The binder covers a mostly hydrophobic patch on a response regulator from Marinilabiliaceae, formed by a helix and neighbouring loops and edged with polar and charged side chains.

Target sequence: MTVHIISEDQVFITIIHRLLINRFGKVKYTKSRSFNEVKLMSENSVYDVILLDKFIAGTAPFELLSFLRNKKNILTPIFYFTINELDEVRALEVGANKVIIKPFVPSDLMDEVQLLNSNA

Starting helical minibinder: MSEEERLELEAERLVNEIFDELEENGMIDIELFEEFVAVHTTTREGLKEKLEAILKRVREAAQ

Predicted structure:
Amino acid sequence: MTVHIISEDQVFITIIHRLLINRFGKVKYTKSRSFNEVKLMSENSVYDVILLDKFIAGTAPFELLSFLRNKKNILTPIFYFTINELDEVRALEVGANKVIIKPFVPSDLMDEVQLLNSNA
Amino acid sequence: MSEEERLELEAERLVNEIFDELEENGMIDIELFEEFVAVHTTTREGLKEKLEAILKRVREAAQ
């Protein structure tokens, strides 16, 4: 399984990566901690899922999500993480496949990722 | 390095130690993290202490 984790929060990235390894075993990931890093990594890279954290400094709300979906036309499933329940409707409209409200239950997140692999 | 960056590195190290202990002892129970994983995403205050308490509990359970 290959994942792209997009977040400024290295602790979040590390926890997610270790949770994925624990559930799925062999997991490769790419991390991006800024919008510029995402721009550099969005060409020719193929992922099973993108885990996108809302909090990237210097970006407007949903800007990175829209970039991936509408400017780059990436079809990869995107899980969008936010602390604000009010983001859910808008994030789905912009192109997220799942919205994960922080705080979240780690085992529930892993179950959602597993469902994506089962249905792919 | 800022104080926030230093605390981030310390928290990351503790996260890895906790996972290493769980894996080594065959006790992968990710529910131990549910409260702490969720809380840390909004603030860093007390995260190190919470992770240290989890690590202590994991080590005690392994005895």

All structures and outcomes here are computed, with each effect inferred by comparing modelled interfaces rather than by measuring binding. Residues belong to the binder unless marked as the target's.

Problem: What happens when the starting design takes Asp20 to His in helix 1 and Leu47 to Trp in helix 3?

Solution: Predicted affinity is essentially unchanged, so the starting design stays. Position 20 gives up its salt bridge to target Arg18, while Trp47 reaches target Val11. The loss and gain may offset each other.

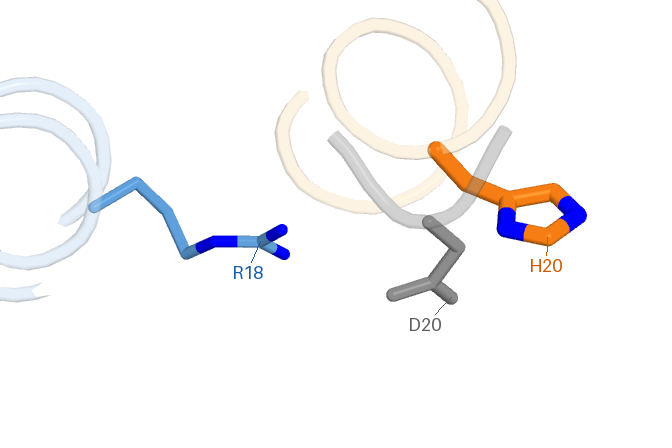
Asp20 to His beside target Arg18, with the old side chain gray, the new one orange and target residues blue. Dashes in these pictures mark polar contacts in a single prediction; some don't hold up in repeat predictions, and the text doesn't count them.

Problem: How does the starting design respond to Leu9 to Ala in helix 1 and His40 to Ser in helix 2?

Solution: Predicted affinity is much higher, making this the best design so far. Position 9 has no lasting target contact either way. Ser40 keeps target Ile15 but lets go of target Val11, and Thr41 now meets target Phe12 and Ile15. A smaller residue 40 may let the helix settle closer, though neither mutation is tested alone.

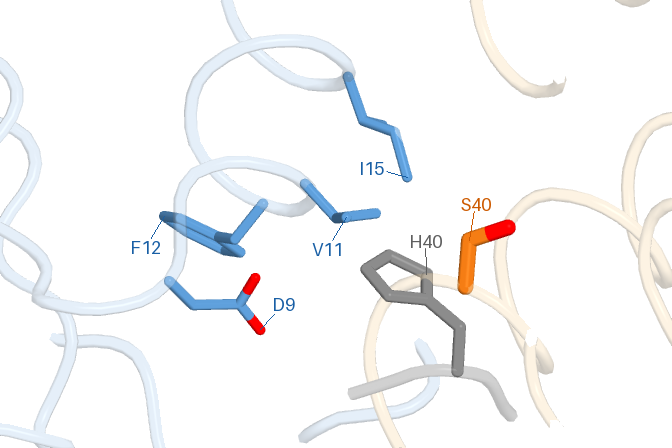
His40 to Ser near target Val11, Phe12 and Ile15.

Problem: Building on that design, what do Asn16 to His in helix 1 and Glu35 to Ala in helix 2 do?

Solution: The predicted effect is neutral, and neither is kept. His16 preserves the hydrogen bond to target Arg18 and adds contact with target Thr14, without evident benefit. Position 35 stays off the interface.

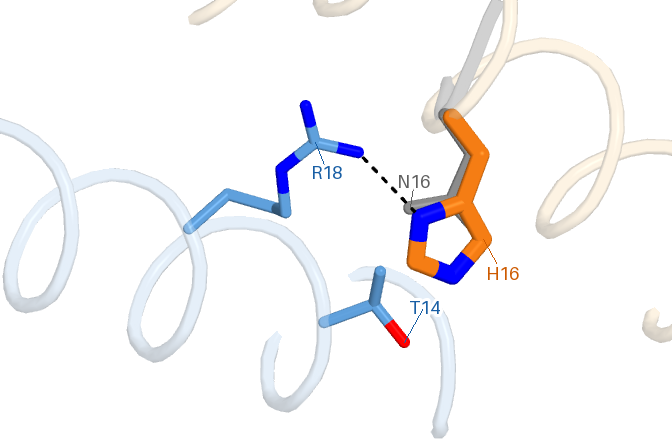
Asn16 to His with target Thr14 and Arg18.

Problem: What follows from Ala9 to Leu, Ser40 to Leu and, in a loop, Thr43 to Val?

Solution: The modelled interaction gets much weaker, and all are dropped. Leu40 still touches target Ile15, but Thr41 loses target Phe12 and Leu47 loses target Val11. Positions 9 and 43 make no lasting contact, so crowding at 40 is a plausible cause.

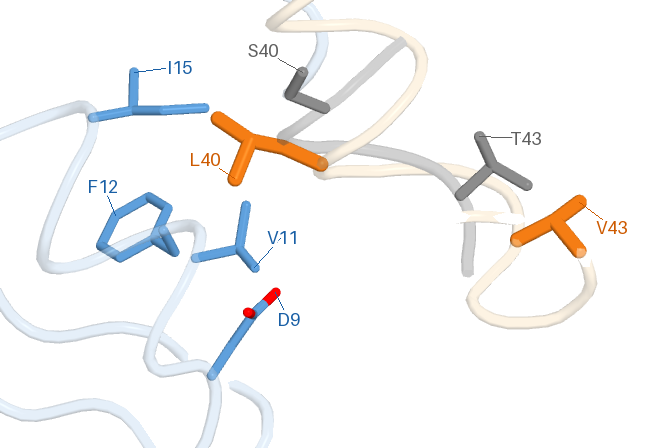
Ser40 to Leu and Thr43 to Val near target Val11, Phe12 and Ile15.

Problem: How do Ser40 to Asn and Thr41 to Gln fare in helix 2?

Solution: Predicted affinity is far lower, so both are discarded. Asn40 trades target Ile15 for Val11. Gln41 leaves the hydrophobic cluster of target Phe12, Ile15 and Phe104 for target Lys102 and Pro103, suggesting that a longer polar side chain fits that cluster poorly.

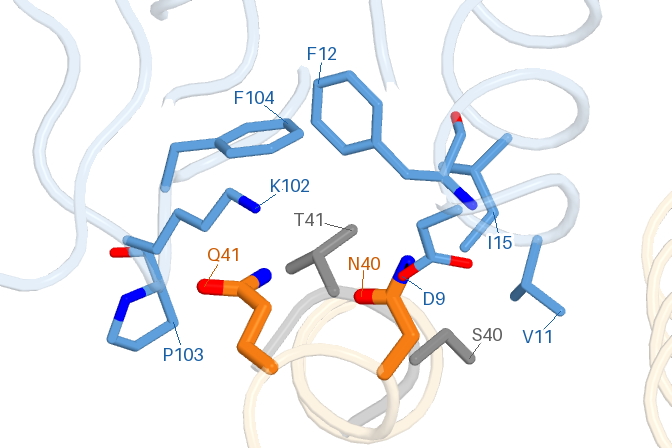
Thr41 to Gln and Ser40 to Asn among target Phe12, Ile15, Lys102, Pro103 and Phe104.

Problem: What is the effect of Glu12 to Gln in helix 1 with Leu47 to Val?

Solution: The predicted effect is strongly negative, and the pair is dropped. Gln12 still lies against target Gln10 and Thr14 but lacks glutamate's hydrogen bonds to them, perhaps because an amide is a weaker acceptor. The shorter Val47 only grazes target Val11.

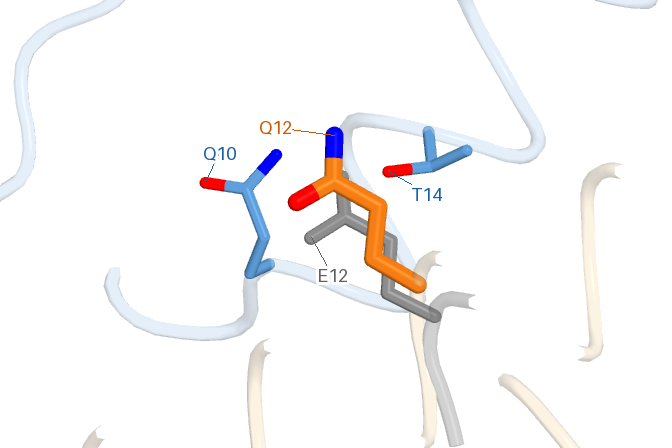
Glu12 to Gln with target Gln10 and Thr14.

Problem: What about Ala11 to Trp and Val15 to Met in helix 1, with Arg44 to Asn in a loop?

Solution: The modelled interaction weakens sharply, and none is kept. Trp11 rests against target Val11, and Met15 extends from target Ile15 to Val11 and Thr14. However, Arg44's salt bridge to target Asp9 disappears, as does Glu8's hydrogen bond to the backbone of target Gln10. The added bulk apparently cannot compensate.

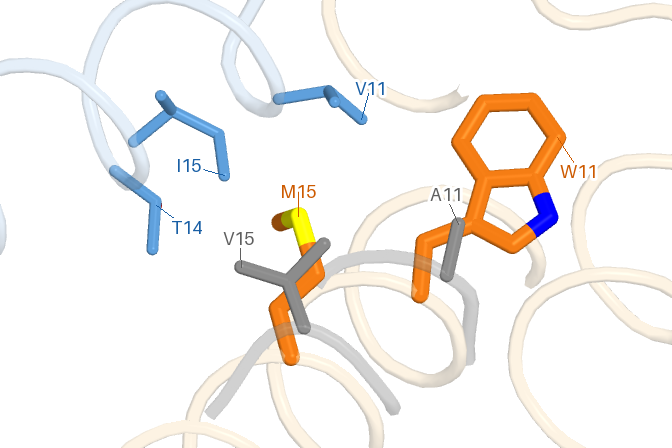
Val15 to Met and Ala11 to Trp with target Val11, Thr14 and Ile15.

Problem: What comes of Glu12 to Thr and Glu23 to Pro in helix 1, plus Ala38 to Val in helix 2?

Solution: Predicted affinity is far lower, and all are discarded. The binder cannot be placed reliably, so its new contacts are unknown. Glu12 had hydrogen bonded to target Gln10 and Thr14, Glu23 paired with target Arg18, and Ala38 touched target Pro103. Proline might also disrupt the helix.

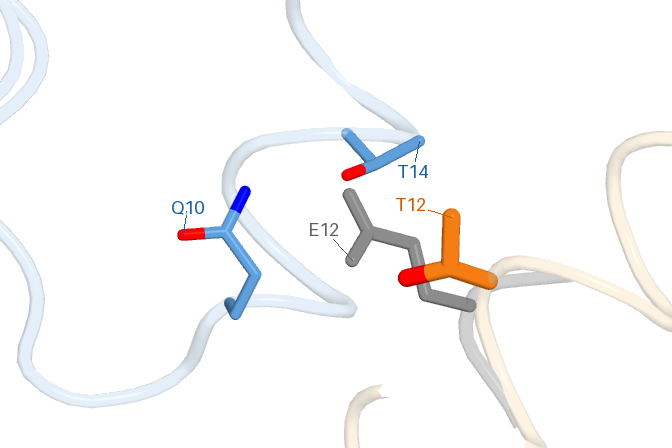
Glu12 to Thr near target Gln10 and Thr14, with the variant laid onto the earlier design's pose.

Problem: How does the design take Asn16 to Pro with Glu34 to Arg in helix 2?

Solution: The predicted effect is large and negative, so neither stays. Pro16 touches target Thr14 but loses the hydrogen bond to target Arg18, and Glu12 detaches from target Thr14, possibly through helix distortion. Residue 34 only skims target Val105 and Pro106, before and after.

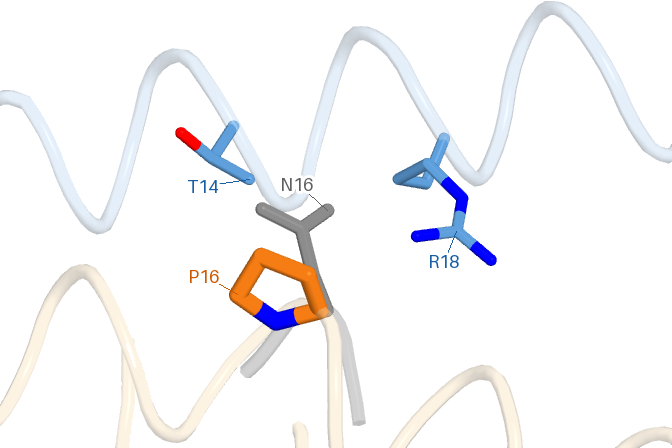
Asn16 to Pro with target Thr14 and Arg18.

Problem: What results from Val15 to Ala and Phe19 to Leu in helix 1, with Leu47 to Phe?

Solution: The modelled interaction gets much weaker, and the set is dropped. Ala15 trades target Ile15 for Thr14. Leu19 keeps target Arg18 but loses target Ile15 and Leu19, while Phe47 leaves target Val11. The hydrophobic patch seems to be left poorly covered.

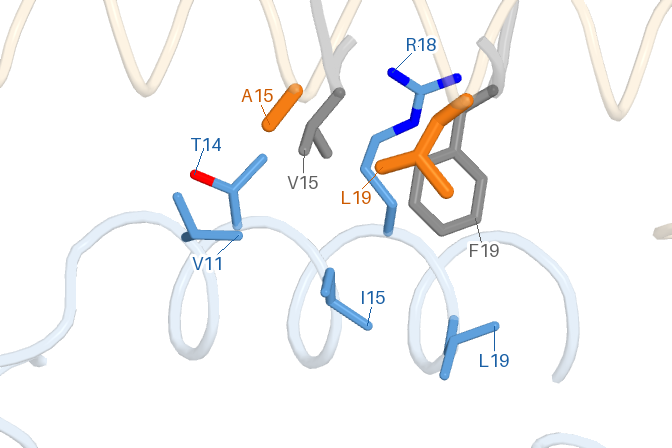
Phe19 to Leu and Val15 to Ala along target Thr14, Ile15, Arg18 and Leu19.

Problem: What do Ile28 to Leu, in a loop, and Glu34 to Asn do?

Solution: Predicted affinity is higher, and this becomes the best design so far. Residue 28 has no lasting target contact in either form, and Asn34 brushes target Val105 and Pro106 as glutamate did. The contacts do not explain the gain.

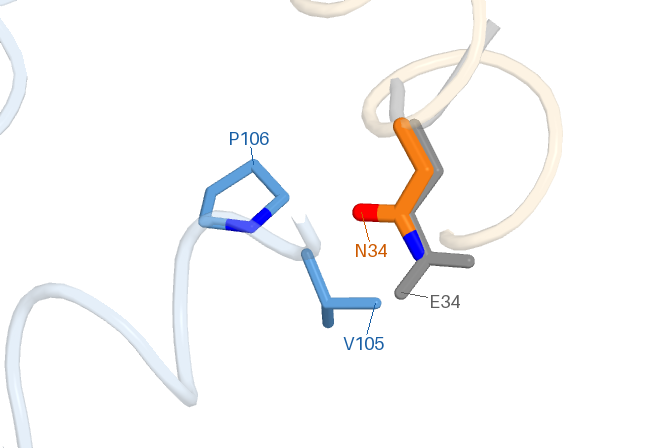
Glu34 to Asn near target Val105 and Pro106.

Problem: From there, what is the effect of Glu8 to Asp in helix 1 with Ser40 to Leu?

Solution: Predicted affinity falls steeply, so both are dropped. Asp8 keeps the salt bridge to target Arg33 and escapes the like charge of target Asp9, but loses the backbone hydrogen bond to target Gln10, perhaps for lack of reach. Glu12's hydrogen bonds go too. Leu40 retains target Ile15 but may again crowd the interface.

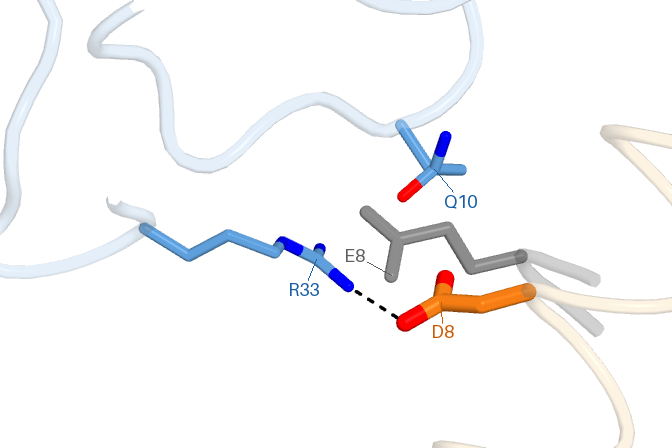
Glu8 to Asp with target Gln10 and Arg33, the old binder laid onto the new pose.

Problem: How do Asn34 to His and Arg44 to Tyr compare?

Solution: The predicted effect is strongly negative, and neither is kept. His34 leans on target Val105. Tyr44 touches target Val11 and replaces the salt bridge to target Asp9 with a hydrogen bond. The binder shifts and Phe33 loses target Leu19 and Pro106, which may outweigh the new contacts.

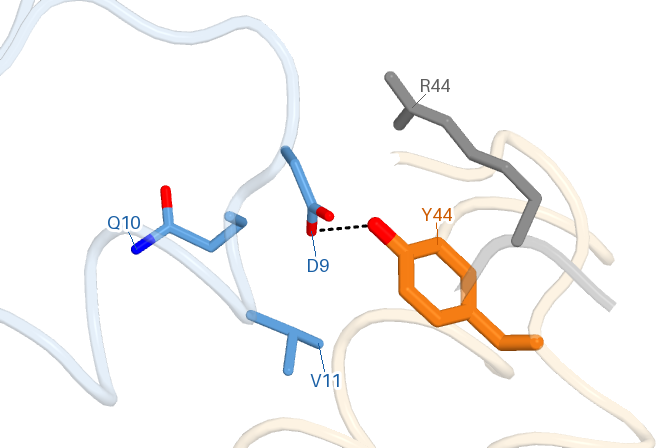
Arg44 to Tyr near target Asp9, Gln10 and Val11, the old binder laid onto the new pose.

Problem: What happens with Asn16 to Thr, Met27 to Gln in a loop, and Leu47 to Phe?

Solution: The modelled interaction is far weaker, and all are discarded. Thr16 loses the hydrogen bond to target Arg18, Gln27 gives up a glancing contact with target Asn22, and Phe47 holds target Val11. Glu8 and Glu12 lose their hydrogen bonds to target Gln10, suggesting that helix 1 sits less well.

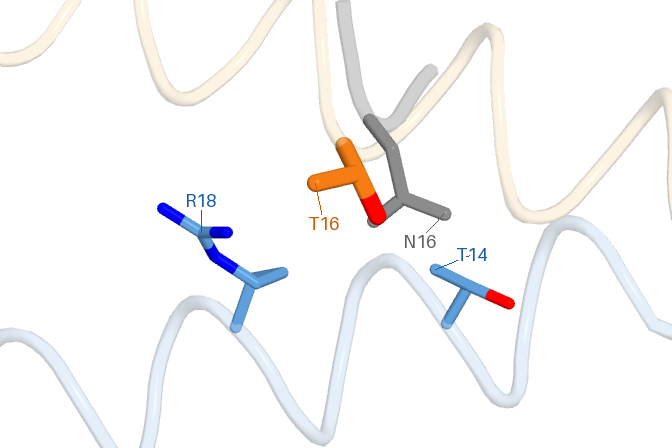
Asn16 to Thr with target Thr14 and Arg18.

Problem: What follows from Asn34 to Gln and Thr41 to Asn?

Solution: Predicted affinity is much lower, so the pair is dropped. Residue 34 remains marginal. Asn41 keeps target Phe104 but loses target Phe12, Ile15 and a backbone hydrogen bond to target Lys102. Like glutamine, it lacks the methyl group that probably suits threonine to this cluster.

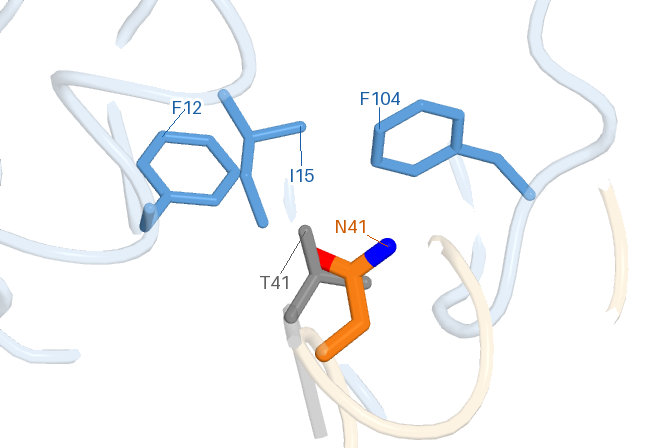
Thr41 to Asn with target Phe12, Ile15 and Phe104.

Problem: What about Asn16 to His and Glu21 to Ile in helix 1, with Ile30 to Thr in a loop?

Solution: The predicted effect is positive, giving a new best design so far. His16 keeps the hydrogen bond to target Arg18 and rests against it and target Thr14, while Glu23 gains a hydrogen bond to target Asn22. Positions 21 and 30 make no lasting contact. His16 brought no gain in its earlier pairing, so it cannot take sole credit.

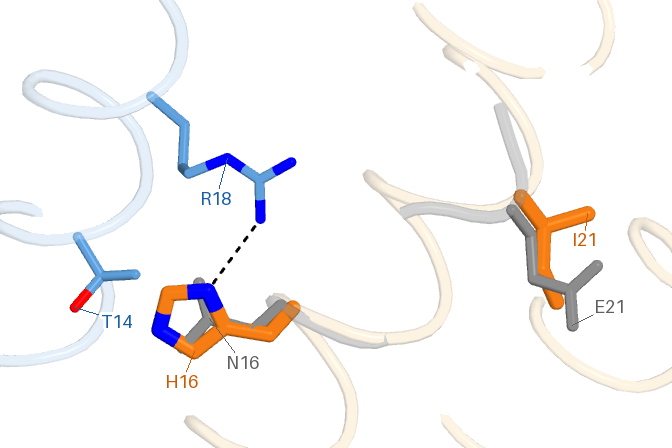
Asn16 to His and Glu21 to Ile, with target Thr14 and Arg18.

Problem: How does that design respond to Glu12 to Pro, Val37 to Ile in helix 2, and Leu47 to Phe?

Solution: The modelled interaction gets much weaker, and none is kept. Ile37 adds target Ile15 to its contacts with target Phe104 and Pro106, and Phe47 holds target Val11. But Pro12 loses the hydrogen bonds to target Gln10 and Thr14, and Glu8 also leaves target Gln10, probably the greater cost.

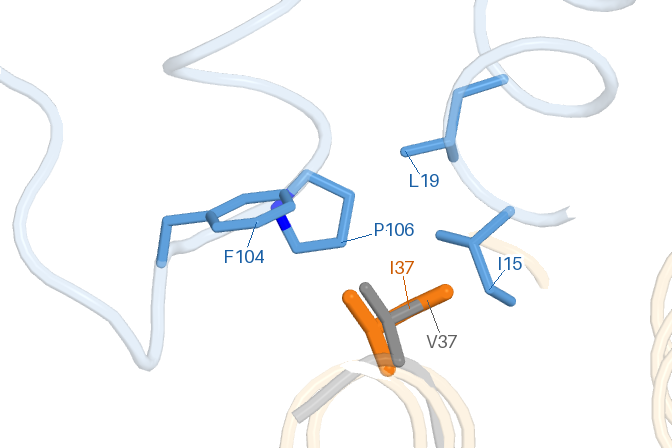
Val37 to Ile among target Ile15, Leu19, Phe104 and Pro106.

The best design overall carries Leu9 to Ala, Asn16 to His, Glu21 to Ile, Ile28 to Leu, Ile30 to Thr, Glu34 to Asn and His40 to Ser. Its predicted affinity is far higher than the starting design's, and its interface is modelled with confidence.

Final sequence: MSEEERLEAEAERLVHEIFDILEENGMLDTELFNEFVAVSTTTREGLKEKLEAILKRVREAAQ

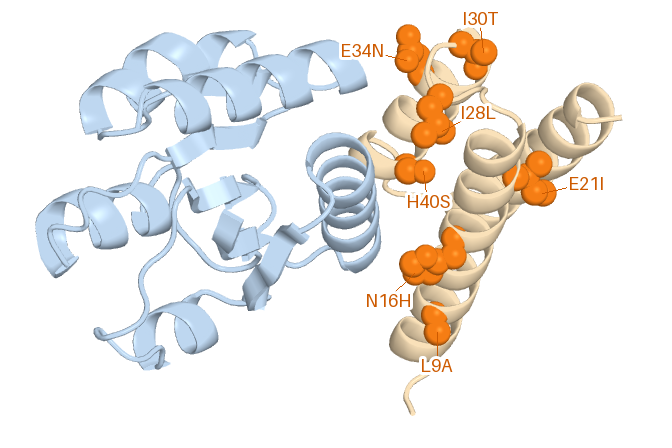
The final complex, target pale blue and binder pale orange, with side chains that differ from the start as orange spheres.

Because mutations came in groups, preferences at single positions are inferences. On the polar edge, the predictions favor glutamates at 8 and 12, facing target Gln10, Thr14 and Arg33. They favor histidine or asparagine at 16 to hydrogen bond with target Arg18, which also pairs with Asp20 and Glu23, although the Asp20 bridge may be dispensable.

Over the hydrophobic patch, they favor nonpolar Val15, Phe19, Phe33, Phe36, Val37 and Leu47, a small serine at 40, and threonine at 41 against target Phe12, Ile15 and Phe104. They disfavor prolines in helix 1, leucine or asparagine at 40, amides at 41, replacing Arg44, and added bulk that comes at the expense of the hydrogen bonds to target Gln10.